Q: The site on this hemerythrin domain-containing protein, from a Candidatus Bathyarchaeota archaeon, mixes leucines and valines with charged side chains, across helices and a short loop. How can a nanobody cover the greasy parts while leaving the polar groups satisfied?

The target sequence is: MKVINLTKIDPISQFRSEHVKIRDALLDLIDAINKRDAPKALEILSQLNVIVGPHFRWEEESLYPVMERFFGRQYLEYLLSAHDRIVRRAKDLLEILSVKEIKPEQAETLSSIVRNEIIPHTIECDGISLFAEKLSEEEMEKLRNDLERTHKEGVPLLEWAEKIKDEERIRRGLKARALT

The starting nanobody is: QVQLQESGGGLVAAGGSLRLSCAASGNISSFMAVGWYRQAPGKERELVASIIVYGKTNYADSVKGRFTISRDNAKNTVYLAMASLKPEDTAVYYCAAAKRYKGLSGDYKEEEYDYWGQGTQVTVSS

Co-folded model of the target and the binder:
Amino acid sequence: MKVINLTKIDPISQFRSEHVKIRDALLDLIDAINKRDAPKALEILSQLNVIVGPHFRWEEESLYPVMERFFGRQYLEYLLSAHDRIVRRAKDLLEILSVKEIKPEQAETLSSIVRNEIIPHTIECDGISLFAEKLSEEEMEKLRNDLERTHKEGVPLLEWAEKIKDEERIRRGLKARALT
Amino acid sequence: QVQLQESGGGLVAAGGSLRLSCAASGNISSFMAVGWYRQAPGKERELVASIIVYGKTNYADSVKGRFTISRDNAKNTVYLAMASLKPEDTAVYYCAAAKRYKGLSGDYKEEEYDYWGQGTQVTVSS
Repeated sequence: MKVINLTKIDPISQFRSEHVKIRDALLDLIDAINKRDAPKALEILSQLNVIVGPHFRWEEESLYPVMERFFGRQYLEYLLSAHDRIVRRAKDLLEILSVKEIKPEQAETLSSIVRNEIIPHTIECDGISLFAEKLSEEEMEKLRNDLERTHKEGVPLLEWAEKIKDEERIRRGLKARALT
Repeated sequence: QVQLQESGGGLVAAGGSLRLSCAASGNISSFMAVGWYRQAPGKERELVASIIVYGKTNYADSVKGRFTISRDNAKNTVYLAMASLKPEDTAVYYCAAAKRYKGLSGDYKEEEYDYWGQGTQVTVSS
């Protein structure tokens, strides 16, 4: 067990604590949806938009690249595509929850999406941190600095997803160079 | 109950700059759109700029290239940076917010904004 400097932010501990907050919010979202309380469900989804944005950005820009040597590019590209699917589902939830009435069949569909499609990714992504003790001090410092930057900037999920589309050319260029 | 408060208005010479602020008492992340409207004396209120939950911005043709809308979720504030101001920009400027999601288009009509501020006067002298 490594001795952690308690005066510095531990990026892995913060990452795991964010998953706890996201999990609890997703469970509350399911409960609000099952009660067909659209205003409450929309409030929770709006809070998730703010929390998950910096969380996804940090994973995409910092954690996944650092972890590539353990998991390989193909698996991390799978995790990135899961982020795209989650964004699409967040938009679906927003569209339906924006009306004043949730019908019983909509509540079943929406809660199933959260339970079966969104929550499992949180578990899968949290598990990547099992490799944290294999990281160098330089890799951990990179994770810490990037976490501070992404969370200070605080770009919400839906806005971040649109920014990524605008920057896709740059990412494709980096992937092309890596393949050569 | 959400309350919106504008600030940053005032008197400025033509060619000058101002930055308006719209602060919300509630969580600004809960809005699907925030817009700036203006109303000059004797005229109908008109959209100046808007920003939606995706971050996409829209501008009236009369202000494109001169005005910039932005949102700072950490400060719970939306800004309107106004540059190259003209006497015809003289108006009361209102912040408005909508909670209803309308998809990717973000084309909100004035009546779809649920919350309105009190307004702040901008006067541009020649």

A: It begins with binder M32 against target L94, V53 against target L158, and Y54 across target K91, L158 and E162. Framework R71 forms a salt bridge with target E159. In CDR3, Y101 rests on target L94 and E95 and makes a backbone hydrogen bond to target S98. Numbering runs sequentially along each chain, with no antibody scheme. All structures and binding effects here are computed, with no experimental measurements behind them.

Q: That is our first working design, then. What does Y101W do to the CDR3 contact with target L94, E95 and S98?

A: The substitution is predicted to diminish binding, so tyrosine stays. The mutant has no reliable pose to inspect, though the larger indole may fit poorly against this helix.

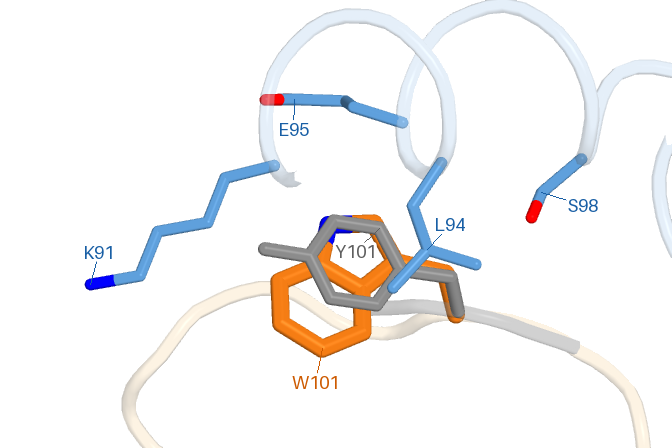
Y101W beside target K91, L94, E95 and S98, with the old side chain gray, the new one orange and target residues blue. In every panel, a dashed line is a polar contact in that particular model; only those that persist from model to model count as bonds in the text.

Q: Binder S30 in CDR1 grazes target S46, and Y54 in CDR2 covers target K91, L158 and E162. What about S30K+Y54N?

A: Predicted binding is essentially unchanged, and neither substitution is kept. K30 still only grazes target S46, while N54 retains target L158 and E162 but loses K91. The nanobody shifts, so its N73 hydrogen-bonds to target E159, Y101 leans on target S98, and L104 meets target K91. These gains may offset the missing ring.

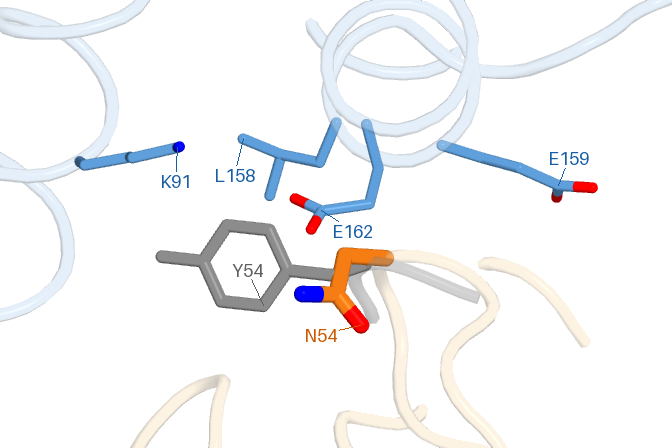
Y54N with target K91, L158, E159 and E162.

Q: In CDR3, R100 brushes target S98, and L104 brushes target K91 and E162. How does R100I+L104P fare?

A: This pair is predicted to boost binding and becomes the working design. The contacts do not explain why: I100 has no lasting partner, P104 remains at the fringe of the same two residues, and binder M32 loses its packing against target L94. Proline might stiffen the loop usefully, but neither substitution can be credited separately.

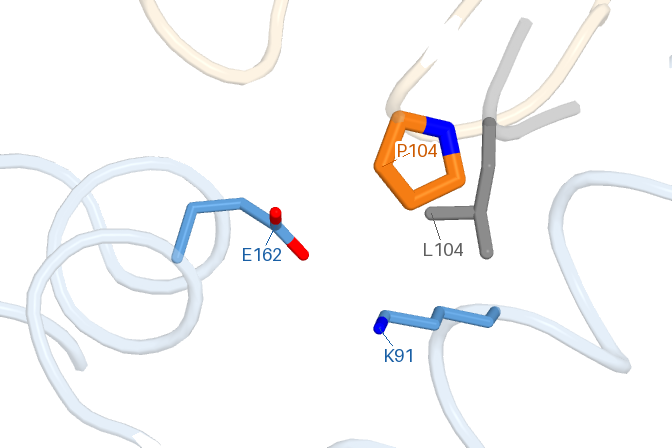
L104P with target K91 and E162.

Q: S29 in CDR1 makes only faint contact with target S46 and V50. What happens with S29R?

A: It is predicted to diminish binding and is set aside. R29 does lie against target V50 and hydrogen-bond to the backbone of target G154. Those contacts may not repay the cost of immobilizing a long, charged side chain and partly removing it from water.

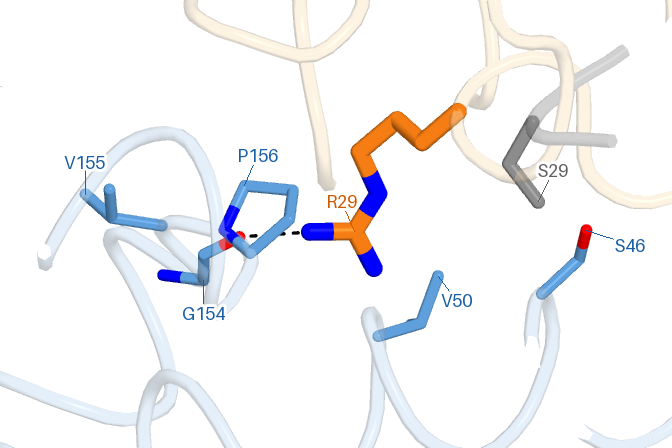
S29R with target S46, V50, G154, V155 and P156.

Q: And E112D, at a CDR3 position with no persistent target contact?

A: A boost in binding is predicted, so D112 joins the working design. It does not engage the target either, but framework N73 now rests against target G154. Shortening the side chain while keeping its charge may adjust how the nanobody sits, an indirect effect that the contacts cannot establish.

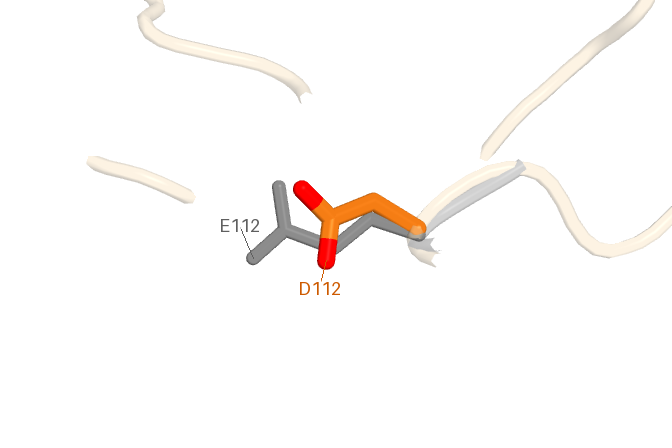
E112D, with the old binder laid onto the new pose and no target residue near enough to draw.

Q: Binder N27 skims target V50, while V53 sits against target L158. What does N27W+V53F give?

A: The mutant is predicted to diminish binding sharply, and both substitutions are dropped. No dependable pose emerges. Two bulky aromatics could crowd the interface, although either one might be responsible.

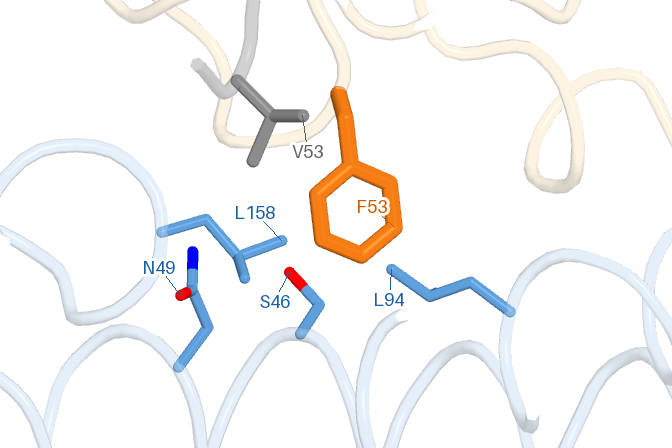
V53F with target S46, N49, L94 and L158.

Q: Binder S29 now lightly touches target N49, V50 and P156, and G55 in CDR2 just reaches target E159. What about S29I+G55R?

A: Together they are predicted to diminish binding greatly, leaving the working design as it is. The mutant cannot be placed with confidence. Both positions gain bulk and the glycine's backbone freedom is lost, but this pair cannot separate those effects.

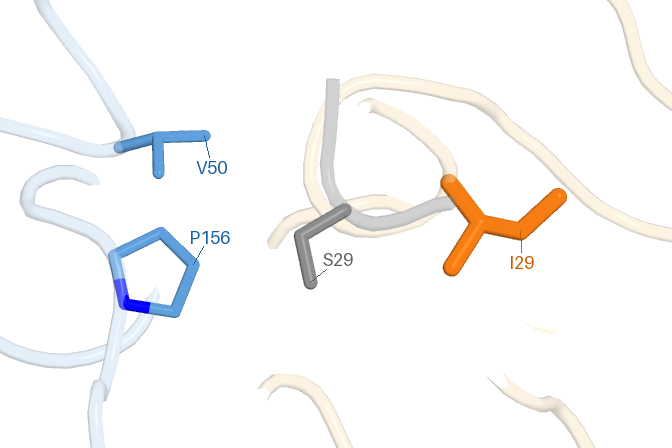
S29I with target V50 and P156, the mutant laid onto the earlier design's pose.

Q: With D112 in place and binder S29 at the edge of target N49, V50 and P156, how does S29R do?

A: Again it is predicted to diminish binding, and serine stays. R29 lies along target V50 and P156 and hydrogen-bonds to the backbone of target G154. As before, the added contacts apparently fail to cover the cost of holding arginine there.

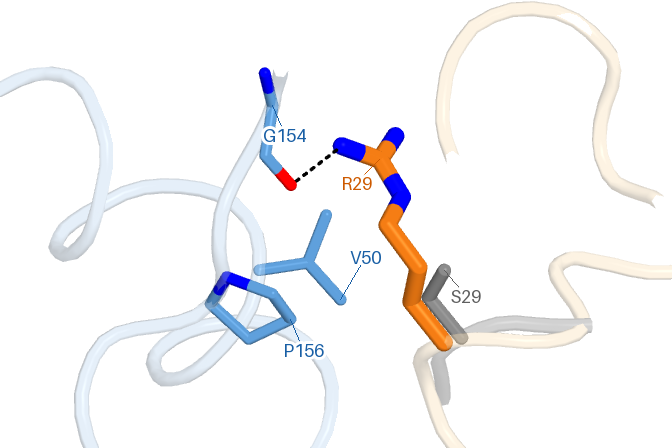
S29R with target V50, G154 and P156.

Q: Binder Y54 spans target K91, L158 and E162, while binder Y101 rests on target L94 and E95 and now hydrogen-bonds to E95. What happens with Y54K+Y101S?

A: Binding is predicted to diminish drastically, so the working design keeps both tyrosines. The mutant's pose is too uncertain to show new contacts. Swapping two broad rings for a flexible, charged lysine and a small serine probably leaves the target's leucines poorly covered, but the loss cannot be assigned to either substitution alone.

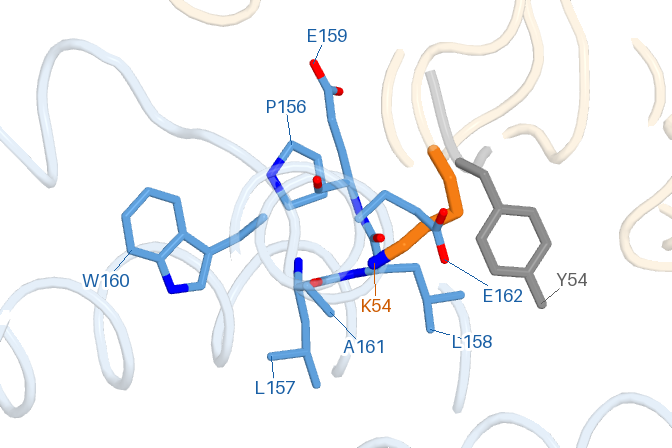
Y54K with target P156 through E162, the mutant laid onto the earlier design's pose.

Q: Binder S29 still brushes target N49, V50 and P156, and its neighbor S30 makes a backbone hydrogen bond to target S46. What does S29R+S30L do?

A: This mutant is predicted to boost binding greatly and becomes the working design. R29 again meets target V50, P156 and the G154 backbone, while L30 settles against target S46, Q47 and V50. Binder N73 trades its packing on target G154 for a hydrogen bond to the backbone of target E153.

The only difference from the last S29R mutant is S30L, so leucine makes the difference when R29 is present. It probably helps by covering the valine and the nonpolar parts of the nearby helix residues. Whether L30 needs R29 remains unknown.

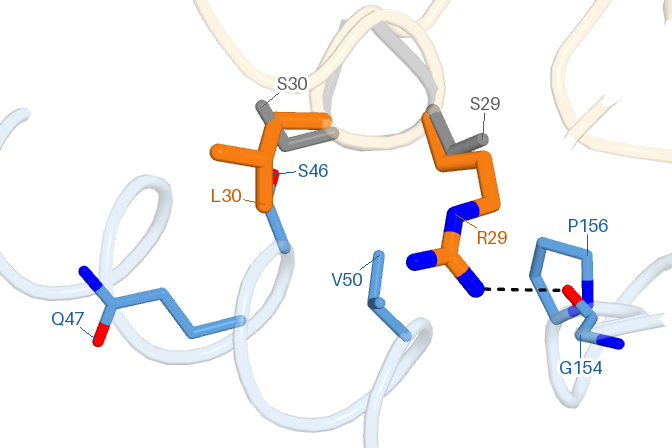
S29R+S30L with target S46, Q47, V50, G154 and P156.

Q: What about G55R alone, where the binder's glycine hardly meets target E159?

A: Predicted binding diminishes steeply, so glycine is retained. R55 presses against target E159 and forms a salt bridge with it. Elsewhere, binder I100 and Y101 gain contacts with target S98, and Y101 reaches target L158. However, binder N73 loses its hydrogen bonds to the backbone of target E153 and G154, and Y101 loses one to target E95. The new charge pair seems to come at the expense of a better arrangement across the interface.

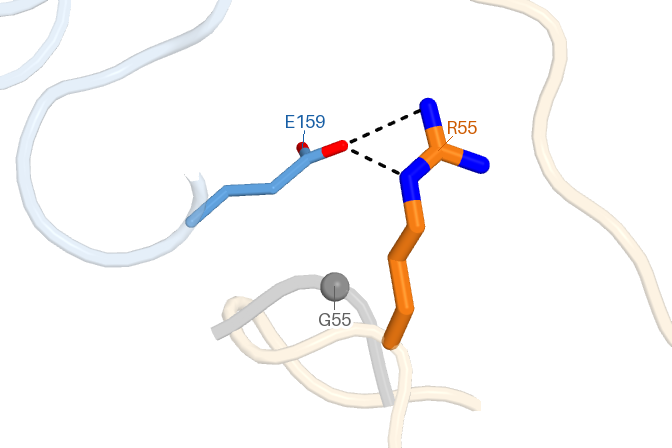
G55R with target E159.

Q: Binder K56 has no stable partner, while Y101 lies on target L94, E95 and S98 and hydrogen-bonds to E95. How does K56R+Y101L come out?

A: It is predicted to diminish binding severely and is not kept. R56 still finds no partner, and the nanobody repositions. L101 lands against target S46, N49, L94 and L158, with a backbone hydrogen bond to S46. Binder R29 leaves target V50 and G154 for E153, V155 and E159, and binder L30 loses target S46. The tyrosine may help fix the binding orientation, though the two substitutions are not separated here.

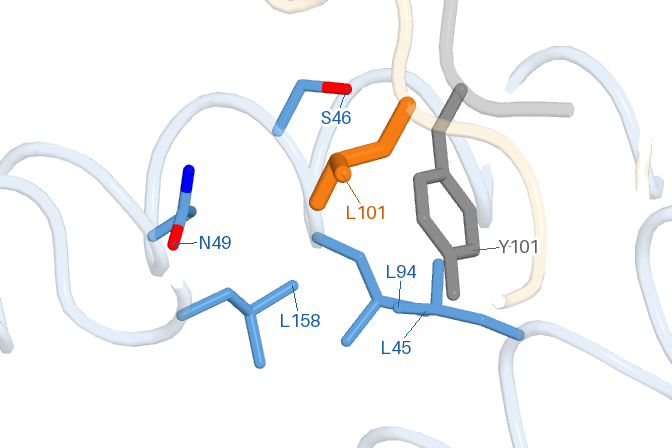
Y101L with target L45, S46, N49, L94 and L158, the old binder laid onto the new pose.

Q: G55Y puts an uncharged ring where the binder's glycine grazes target E159. What follows?

A: This too is predicted to diminish binding greatly, and G55 stays. There is no trustworthy pose. Since arginine and tyrosine each fare badly alone, the likely issue is limited room or a backbone shape that favors glycine.

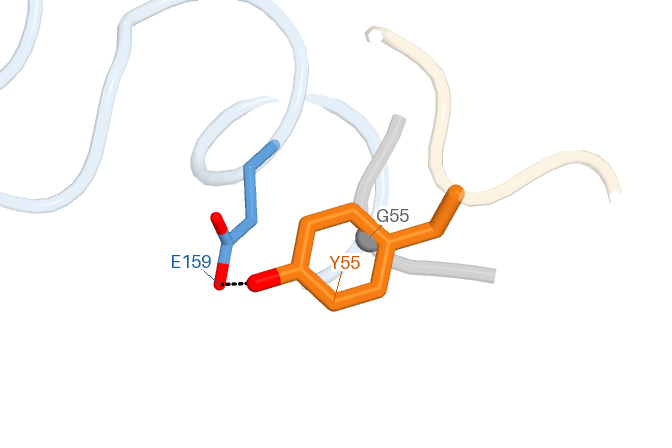
G55Y with target E159.

Q: Binder R29 rests on target V50 and P156 and bonds to the G154 backbone, while G55 skims target E159. What about R29K+G55V?

A: The pair is predicted to diminish binding heavily and is discarded, with no convincing pose to examine. Lysine keeps the charge but lacks arginine's flat hydrogen-bonding group. Still, the other G55 mutants suggest that losing glycine could be enough, so this says little about lysine itself.

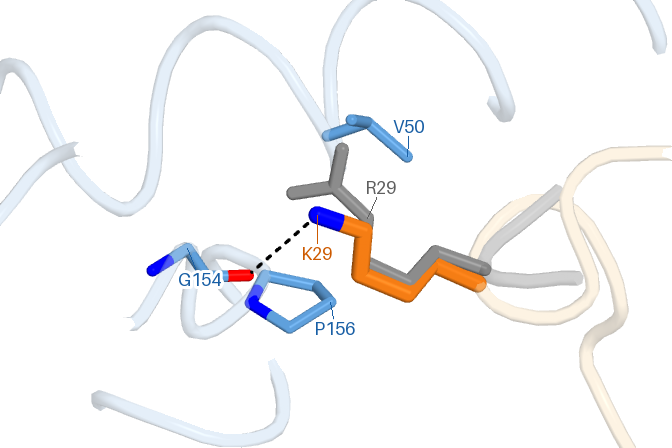
R29K with target V50, G154 and P156.

Q: Y101F removes just the hydroxyl from the binder tyrosine that covers target L94, E95 and S98 and hydrogen-bonds to E95. What is the effect?

A: That small change is predicted to diminish binding greatly, so Y101 remains. F101 keeps the packing against target L94 and E95, but the hydrogen bond and the S98 contact disappear. The hydroxyl probably anchors the ring to the glutamate, which fits the poor showing of tryptophan and of the mutants containing leucine or the much shorter serine.

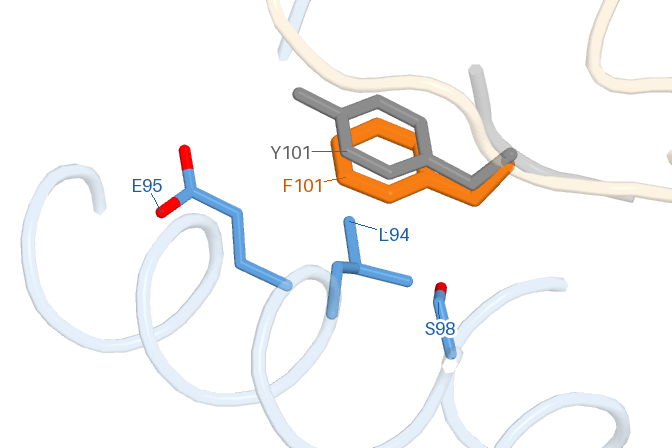
Y101F with target L94, E95 and S98.

Q: In the working design, M32 of CDR1 is back against target L94. How does M32Q fare?

A: Binding is predicted to diminish sharply, and methionine is kept. No reliable pose shows the cause. Glutamine is similar in length, but its polar amide is plausibly a poor partner for leucine.

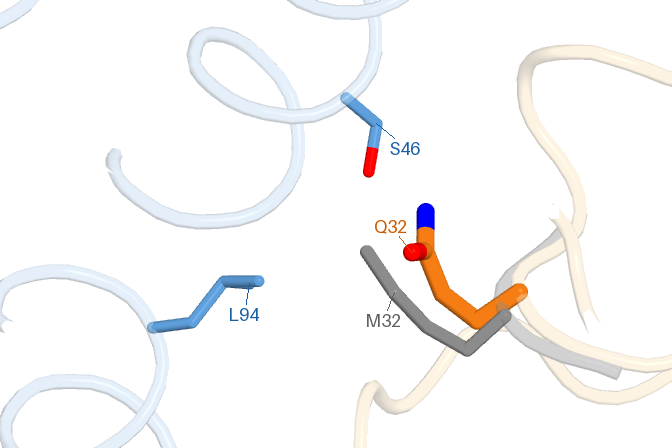
M32Q with target S46 and L94, the mutant laid onto the earlier design's pose.

Q: And Y54W, where the binder's tyrosine spans target K91, L158 and E162?

A: It is predicted to diminish binding by a wide margin, so Y54 stays. W54 touches the same three residues, leaving the loss unexplained by contacts. The larger ring may fit less well, which would be compatible with the smaller asparagine being tolerated earlier alongside S30K.

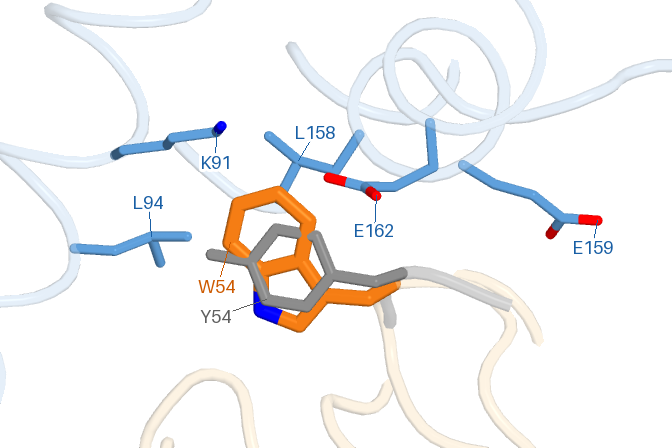
Y54W with target K91, L94, L158, E159 and E162.

Q: Which design comes out best overall?

A: The one carrying S29R+S30L+R100I+L104P+E112D. Together these substitutions are predicted to boost binding greatly over the start, and the interface is modelled with confidence.

Its sequence is: QVQLQESGGGLVAAGGSLRLSCAASGNIRLFMAVGWYRQAPGKERELVASIIVYGKTNYADSVKGRFTISRDNAKNTVYLAMASLKPEDTAVYYCAAAKIYKGPSGDYKEEDYDYWGQGTQVTVSS

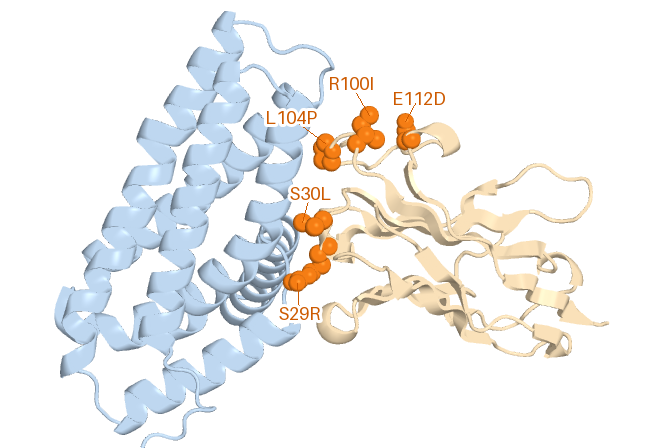
The whole final complex, with the target pale blue, the binder pale orange and side chains that differ from the start as orange spheres.

Q: What does this target want from a binder?

A: The predictions favor nonpolar cover for its hydrophobic residues: binder L30 on target V50, M32 on target L94, and V53 with Y54 on target L158. At binder position 101 they favor tyrosine, with a ring for target L94 and a hydroxyl for target E95. Around these, binder R71 pairs with target E159, while N73 and R29 hydrogen-bond to the target backbone around G154, with R29 favored only in the company of L30. CDR3 changes with little direct contact can also help, as I100 with P104 and then D112 suggest.

They favor keeping glycine at binder position 55, and avoiding tryptophan at 54 or 101, a polar amide at 32, and loss of the Y101 hydroxyl. An added salt bridge or hydrogen bond does not ensure better predicted binding, especially when it displaces contacts elsewhere.